The target is an OB-fold nucleic acid binding domain protein from an unclassified Methanothrix.

Target sequence, possibly a single domain: MRNIGYEGKMVVIEGIIETECPSGCWFIVNDDTGSIYVDILPSNFVIPQKRGEDAKVYGEVVIKDGDPMIIGKMVKISGEIYQ

Starting nanobody, numbered sequentially along the chain: EVQLLESGGGLVQAGDSLRLSCAASGRTSSIYSMGWFRQAPGKEREFVAAIKRSDGSTYYADSVKGRFTISRDNAKNTVYLQMNSLKPEDTAIYYCAASRYYTFVGRDSEELYNYWGQGTQVTVSS

In silico complex, binder last:
């Protein structure tokens, strides 16, 4: 994801789930501008296996080891909301 | 579109050193990071080491810190794993992996990696 914002900014991003951990605690969202790692473990929820589906993610931009990522607070997939 | 070929495996004695190589070919400009995983008989594949292509940042599993070194040669599209002070517990098939995802945060998870080599056997006798 290009230009997702500065560290600490709350954002909404949208894209396709490319891959996720087996327990659904993190996943990669991809759109036509790039990809981003979304971690939802800190928010104490998981998502089911949804590779290939559209997702909207509300969360906080964090810089980890020089790379941007999102701490996901809410995830919407196919009308279902996870938080 | 990206192919990975490991080499350098073999049979060695405990305490010996061995150097693995992984040559990448195809659309190598799309690779953001590369790493090594290993699988011992009857066990799940586990993370060993990873390197970020752009700045050479590295990350190691605790079990290999201080003994193994991952390095790269971007001109040759190759990464290396220098394995020193080998132990019988290091016996495994070693797999090279590459990720096109623009993140190093999930570097120790198999799910981050899009491309995998066929593996090279390392056997350490006691």
């Amino acid at each position: 994801m290009r230009n997702i914002g500065y560290e600490g900014k709350m954002v909404v991003i949208e894209g396709i789930i490319e891959t996720e951990c087996p327990s659904g605690c993190w996943f990669i969202v991809n759109d036509d501008t790039g990809s981003i790692y979304v971690d939802i473990l800190p928010s104490n929820f998981v998502i089911p296996q949804k590779r290939g589906e559209d997702a909207k993610v509300y969360g906080e931009v964090v810089i980890k080891d020089g790379d941007p990522m999102i701490i996901g607070k809410m995830v919407k997939i196919s009308g279902e909301i996870y938080q | 579109e990206v192919q990975l070929l490991e080499s350098g495996g073999g049979l060695v004695q405990a305490g010996d050193s061995l150097r693995l190589s992984c040559a990448a070919s195809g659309r190598t400009s799309s690779i953001y990071s590369m790493g090594w995983f290993r699988q011992a008989p009857g066990k799940e594949r586990e993370f060993v080491a990873a390197i970020k292509r752009s700045d050479g940042s590295t990350y190691y599993a605790d079990s290999v810190k201080g003994r193994f070194t991952i390095s790269r040669d971007n001109a040759k599209n190759t990464v290396y794993l220098q394995m020193n002070s080998l132990k019988p517990e290091d016996t495994a098939i070693y797999y090279c992996a590459a990720s096109r995802y623009y993140t190093f945060v999930g570097r120790d998870s198999e799910e981050l990696y899009n491309y995998w080599g066929q593996g090279t056997q390392v056997t350490v006798s006691s």

All structures and binding effects here are computed, and only experiments could confirm them.

## Design 1

What happens when the nanobody's CDR3 loop changes from G to R at position 106?

The mutation is predicted to boost binding. Glycine only grazes the target's Y37, whereas arginine lies against W26 and Y37, hydrogen-bonds to Y37 and forms a salt bridge with D39. Its long, positive side chain seems suited to aromatic rings beside an acid. Elsewhere, binder K52 and Y101 gain hydrogen bonds, while V105 leaves target M69. This design becomes the template for further mutations.

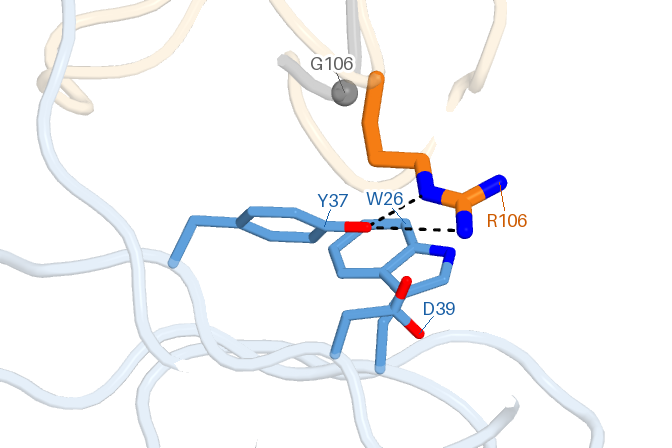
G to R at position 106 near target W26, Y37 and D39, with the old side chain gray, the new orange and target residues blue. Throughout, dashed lines are the polar contacts of just the one model drawn; some don't hold up in repeat predictions, and the text doesn't count them.

## Design 2

How does the template respond to R to N at position 107, next along CDR3?

Predicted binding is sharply reduced. Arginine forms a salt bridge with D65 in a target loop, which the shorter, neutral asparagine cannot reproduce. No reliable complex emerges, suggesting that this charge pair matters. R107 stays.

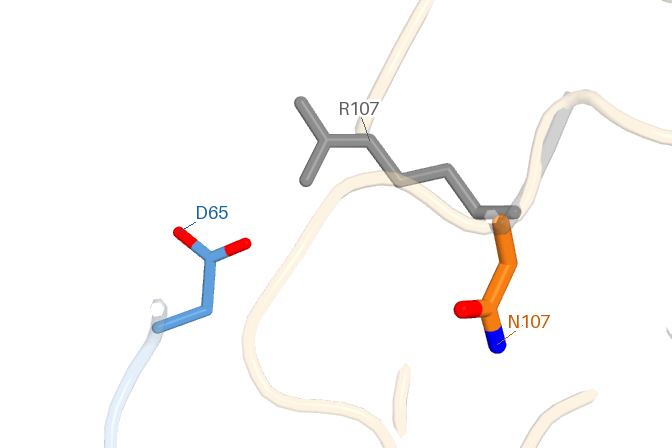
R to N at position 107 near target D65, overlaid on the template's pose.

## Design 3

What follows from combining R to G at position 106 with S to E at position 109, both in CDR3?

The pair is expected to reduce affinity. Glutamate rests on target W26 as serine does, but glycine gives up arginine's packing, hydrogen bond and salt bridge. Binder V105 and L112 gain packing, while Y32, K52 and Y101 lose hydrogen bonds. Removing arginine is a plausible cause, though glutamate may contribute. Neither mutation is kept.

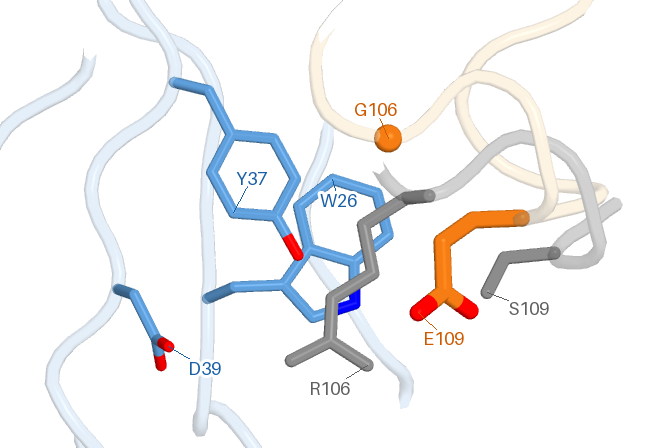
R to G at position 106 and S to E at position 109, with target W26, Y37 and D39.

## Design 4

What if R to G at position 106 comes with S to D at position 109?

This combination is predicted to diminish binding greatly, and the template stands. Arginine's hold on target W26, Y37 and D39 is removed, and the complex cannot be modelled with confidence. Contacts therefore cannot explain why aspartate fares worse than glutamate alongside G106.

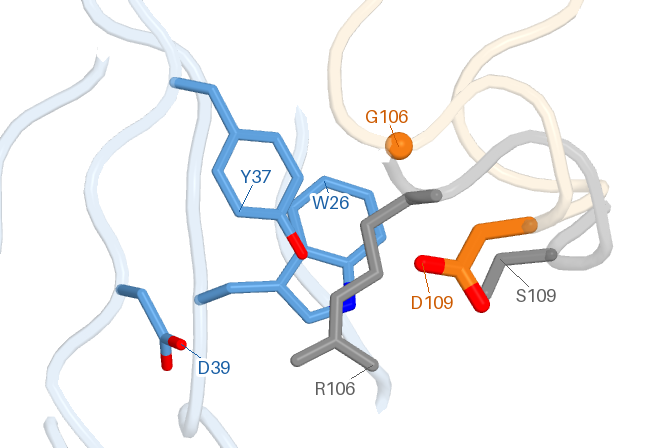
R to G at position 106 and S to D at position 109, with target W26, Y37 and D39.

## Design 5

What does Y to S at position 101, in CDR3, do?

It is predicted to be very damaging. Tyrosine packs against target E18, T19 and I28 and hydrogen-bonds to E18. Serine keeps a hydroxyl but probably lacks the reach and surface for either job, and its binding pose is uncertain. Y101 remains.

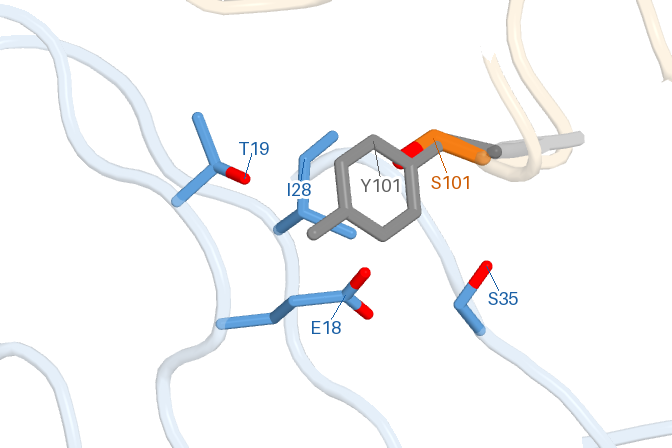
Y to S at position 101 near target E18, T19, I28 and S35.

## Design 6

How do Y to K at position 101 and F to Y at position 104 fare together in CDR3?

Predicted binding is much reduced, with no dependable pose. Lysine could in principle pair with target E18, but lacks tyrosine's flat packing surface. Binder F104 only brushes target D65 and D67 in the template. The two effects cannot be separated, and both mutations are dropped.

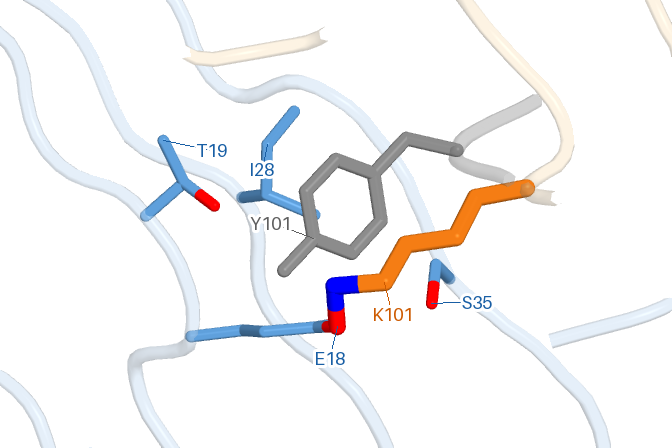
Y to K at position 101 near target E18, T19, I28 and S35.

## Design 7

What is the effect of Y to N at position 101?

Affinity is expected to fall steeply, and the mutation is discarded. Asparagine can donate hydrogen bonds, but its small amide seems a poor substitute for a ring spanning target E18, T19 and I28. No convincing binding arrangement is found.

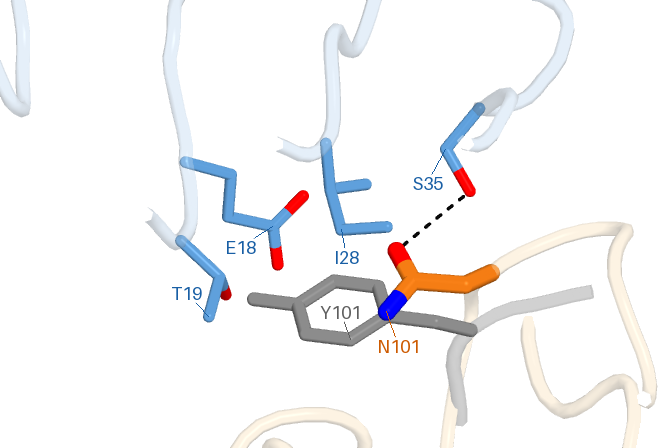
Y to N at position 101 near target E18, T19, I28 and S35.

## Design 8

And Y to Q at position 101?

This mutation is also predicted to diminish binding severely, leaving the pose unresolved. Glutamine reaches further than asparagine, so its result suggests that a longer polar group cannot replace the ring's packing on target T19 and I28. The template is unchanged.

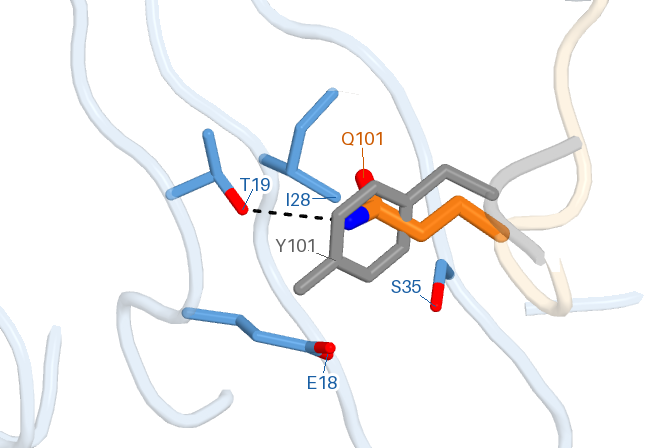
Y to Q at position 101 near target E18, T19, I28 and S35.

## Design 9

What comes of Y to L at position 101 with T to R at position 103, also in CDR3?

Together they are predicted to be highly damaging, and neither is retained. Leucine is hydrophobic but cannot hydrogen-bond to target E18. Arginine replaces a compact threonine resting on target Y37 and might crowd that spot. Without a trustworthy pose or separate variants, either could be responsible.

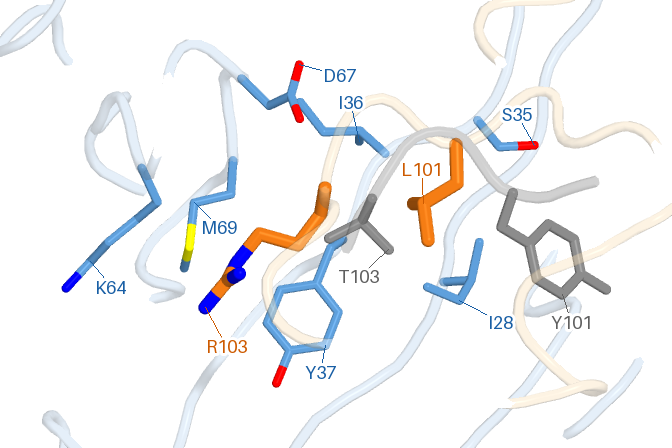
Y to L at position 101 and T to R at position 103, with target residues including I28, S35, Y37 and M69.

## Design 10

How does L to P at position 112, late in CDR3, affect binding?

It is expected to reduce affinity greatly, so leucine stays. Leucine makes only glancing contact with target W26 and I28, yet the proline variant has no reliable pose. Proline restricts the backbone and removes its amide hydrogen, so a distorted loop is one possible explanation.

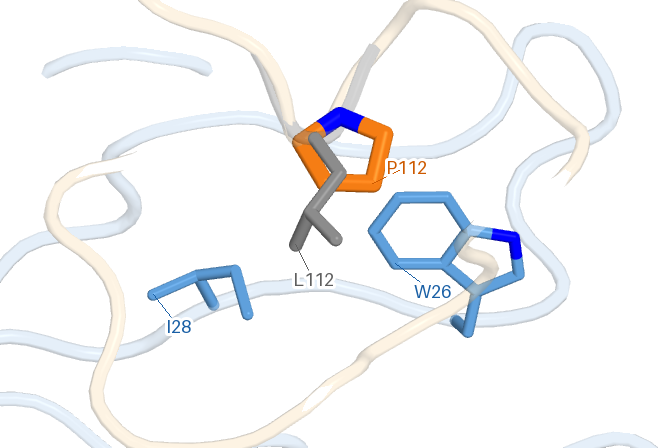
L to P at position 112 near target W26 and I28, overlaid on the template's pose.

## Design 11

What happens with S to Y at position 109?

Predicted binding drops sharply, and the mutation is set aside. Serine sits against target W26, where a second large ring may not fit. That is an inference, since the variant yields no credible complex.

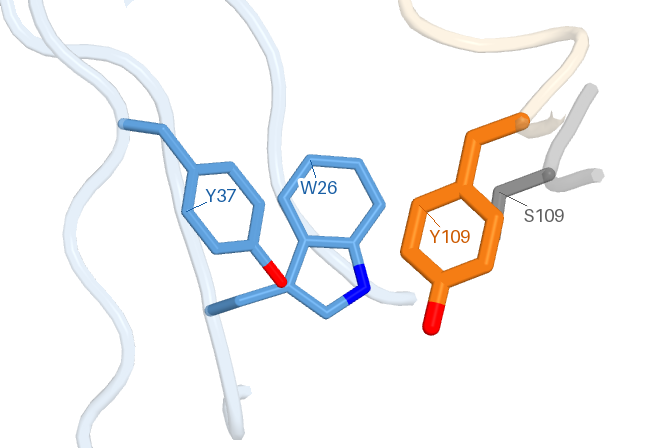
S to Y at position 109 near target W26 and Y37.

## Design 12

What results from Y to P at position 102 plus S to D at position 109, both in CDR3?

The pair is predicted to be advantageous and becomes the template. Proline trades a backbone hydrogen bond to target S35 for packing against it, and may stiffen the loop. Aspartate keeps serine's contact with target W26 and adds a hydrogen bond to it. Neither mutation can take sole credit, and the contrast with design 4 suggests that aspartate's value depends on its neighbors.

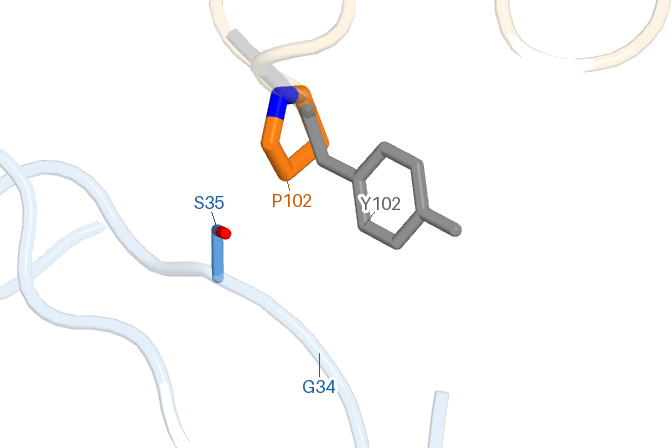
Y to P at position 102 near target G34 and S35.

## Design 13

What does exchanging L to I at position 112 do?

It is expected to enhance affinity. Where leucine only skims target W26 and I28, isoleucine packs against both. The two are equal in size, so branching nearer the backbone probably fits this hydrophobic patch better. This design is the new template.

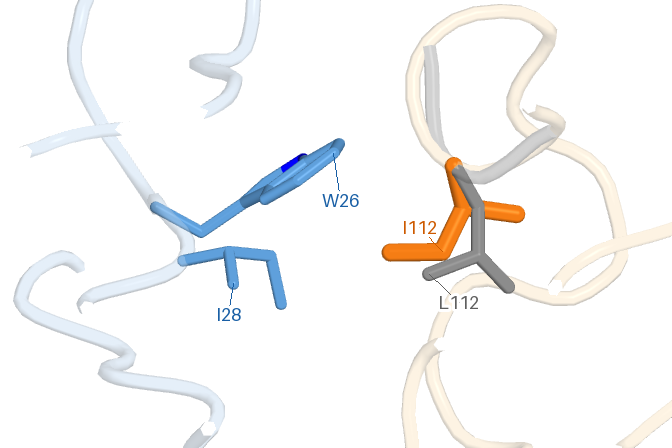
L to I at position 112 near target W26 and I28.

## Design 14

In CDR2, what is the effect of K to N at position 52?

Predicted binding is reduced. Lysine forms a salt bridge with target D67 and hydrogen-bonds to the backbone of D65. Asparagine, shorter and uncharged, makes no lasting target contact, and binder F104 also loses its packing on D65. K52 is kept.

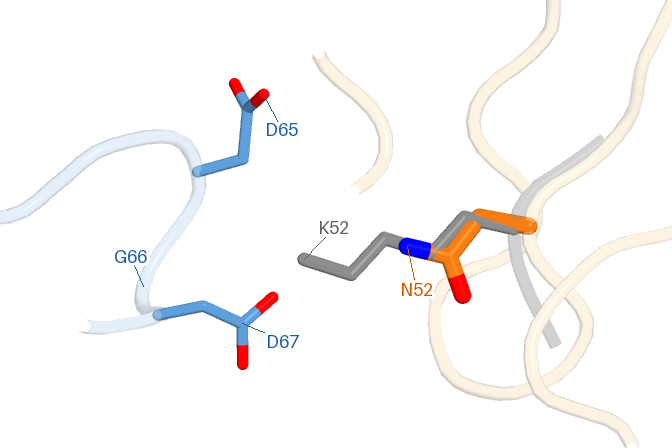
K to N at position 52 near target D65, G66 and D67.

## Design 15

How about K to W at position 52?

This is predicted to be severely damaging, with no well-defined pose, so lysine stays. Tryptophan is large but cannot supply a charge for target D67. Both substitutions suggest that this acidic loop prefers a flexible, positive partner.

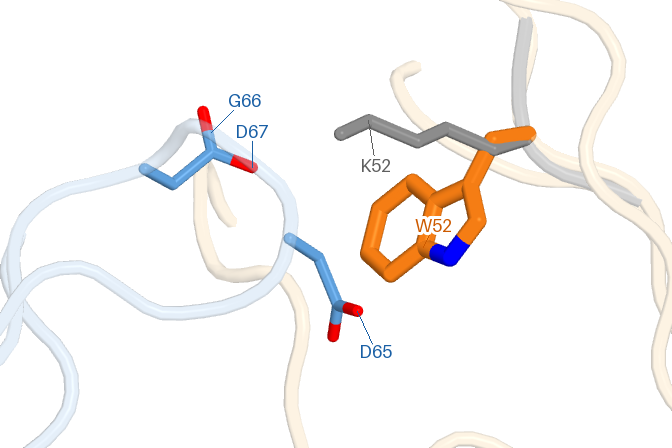
K to W at position 52 near target D65, G66 and D67, overlaid on the template's pose.

## Design 16

What follows from R to S at position 106?

The mutation is predicted to diminish binding and is not adopted. Serine still contacts target W26 and Y37 and hydrogen-bonds to both, but the salt bridge with D39 disappears. The added hydrogen bond apparently cannot compensate for arginine's charge and reach.

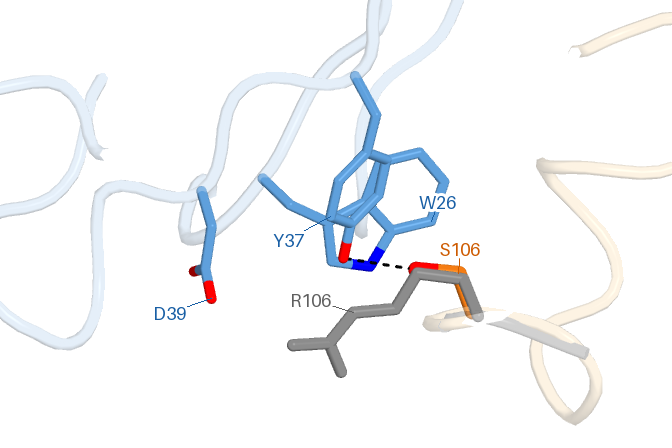
R to S at position 106 near target W26, Y37 and D39.

## Design 17

How does R to G at position 106 combine with I to V at position 112?

Expected affinity is greatly reduced, and the template stands. Glycine loses target W26 and D39 and hardly meets Y37, while the shorter valine keeps W26 but loses I28. Binder F104 trades packing on target D65 for a backbone hydrogen bond to D67, and V105 regains M69. These gains seem insufficient, though the loss cannot be divided between the mutations.

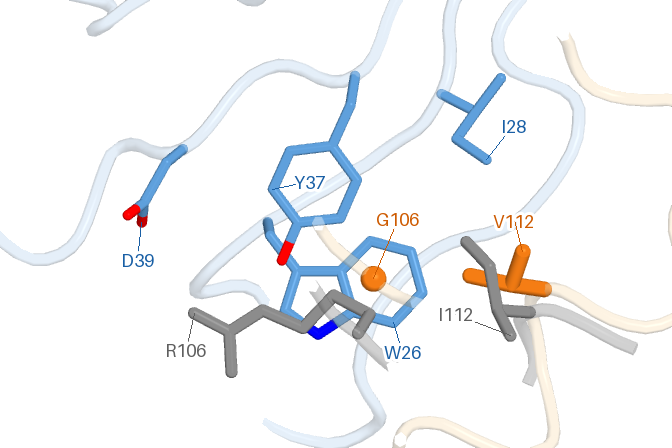
R to G at position 106 and I to V at position 112, with target W26, I28, Y37 and D39.

## What the predictions favor

Design 13 is the best overall, carrying R106, P102, D109 and I112. Its predicted binding is much improved over the start, with moderate confidence in the modelled interface.

Final sequence: EVQLLESGGGLVQAGDSLRLSCAASGRTSSIYSMGWFRQAPGKEREFVAAIKRSDGSTYYADSVKGRFTISRDNAKNTVYLQMNSLKPEDTAIYYCAASRYPTFVRRDDEEIYNYWGQGTQVTVSS

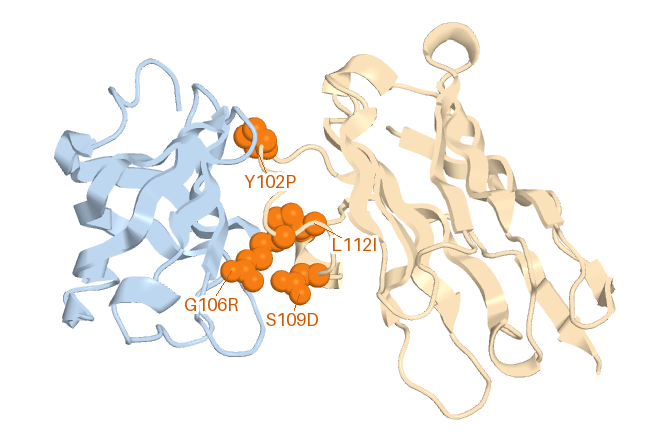
The final complex, with the target pale blue, the binder pale orange and side chains that differ from the start as orange spheres.

The predictions favor a CDR3 that covers the target's W26, I28 and Y37, with positive side chains meeting the surrounding acids. On the binder, that means tyrosine at 101 to pack and hydrogen-bond to target E18, arginine at 106 to reach D39, isoleucine at 112 against W26 and I28, and lysine at 52 for D65 and D67. Arginine at 107 is also worth keeping, although its early salt bridge with D65 is not among the final contacts. P102 and D109 are supported as a pair, with R106 present.

The predictions argue against removing the positive charges at binder positions 52, 106 and 107, replacing the ring at 101 with a small or flexible polar side chain, or placing tyrosine at 109 or proline at 112.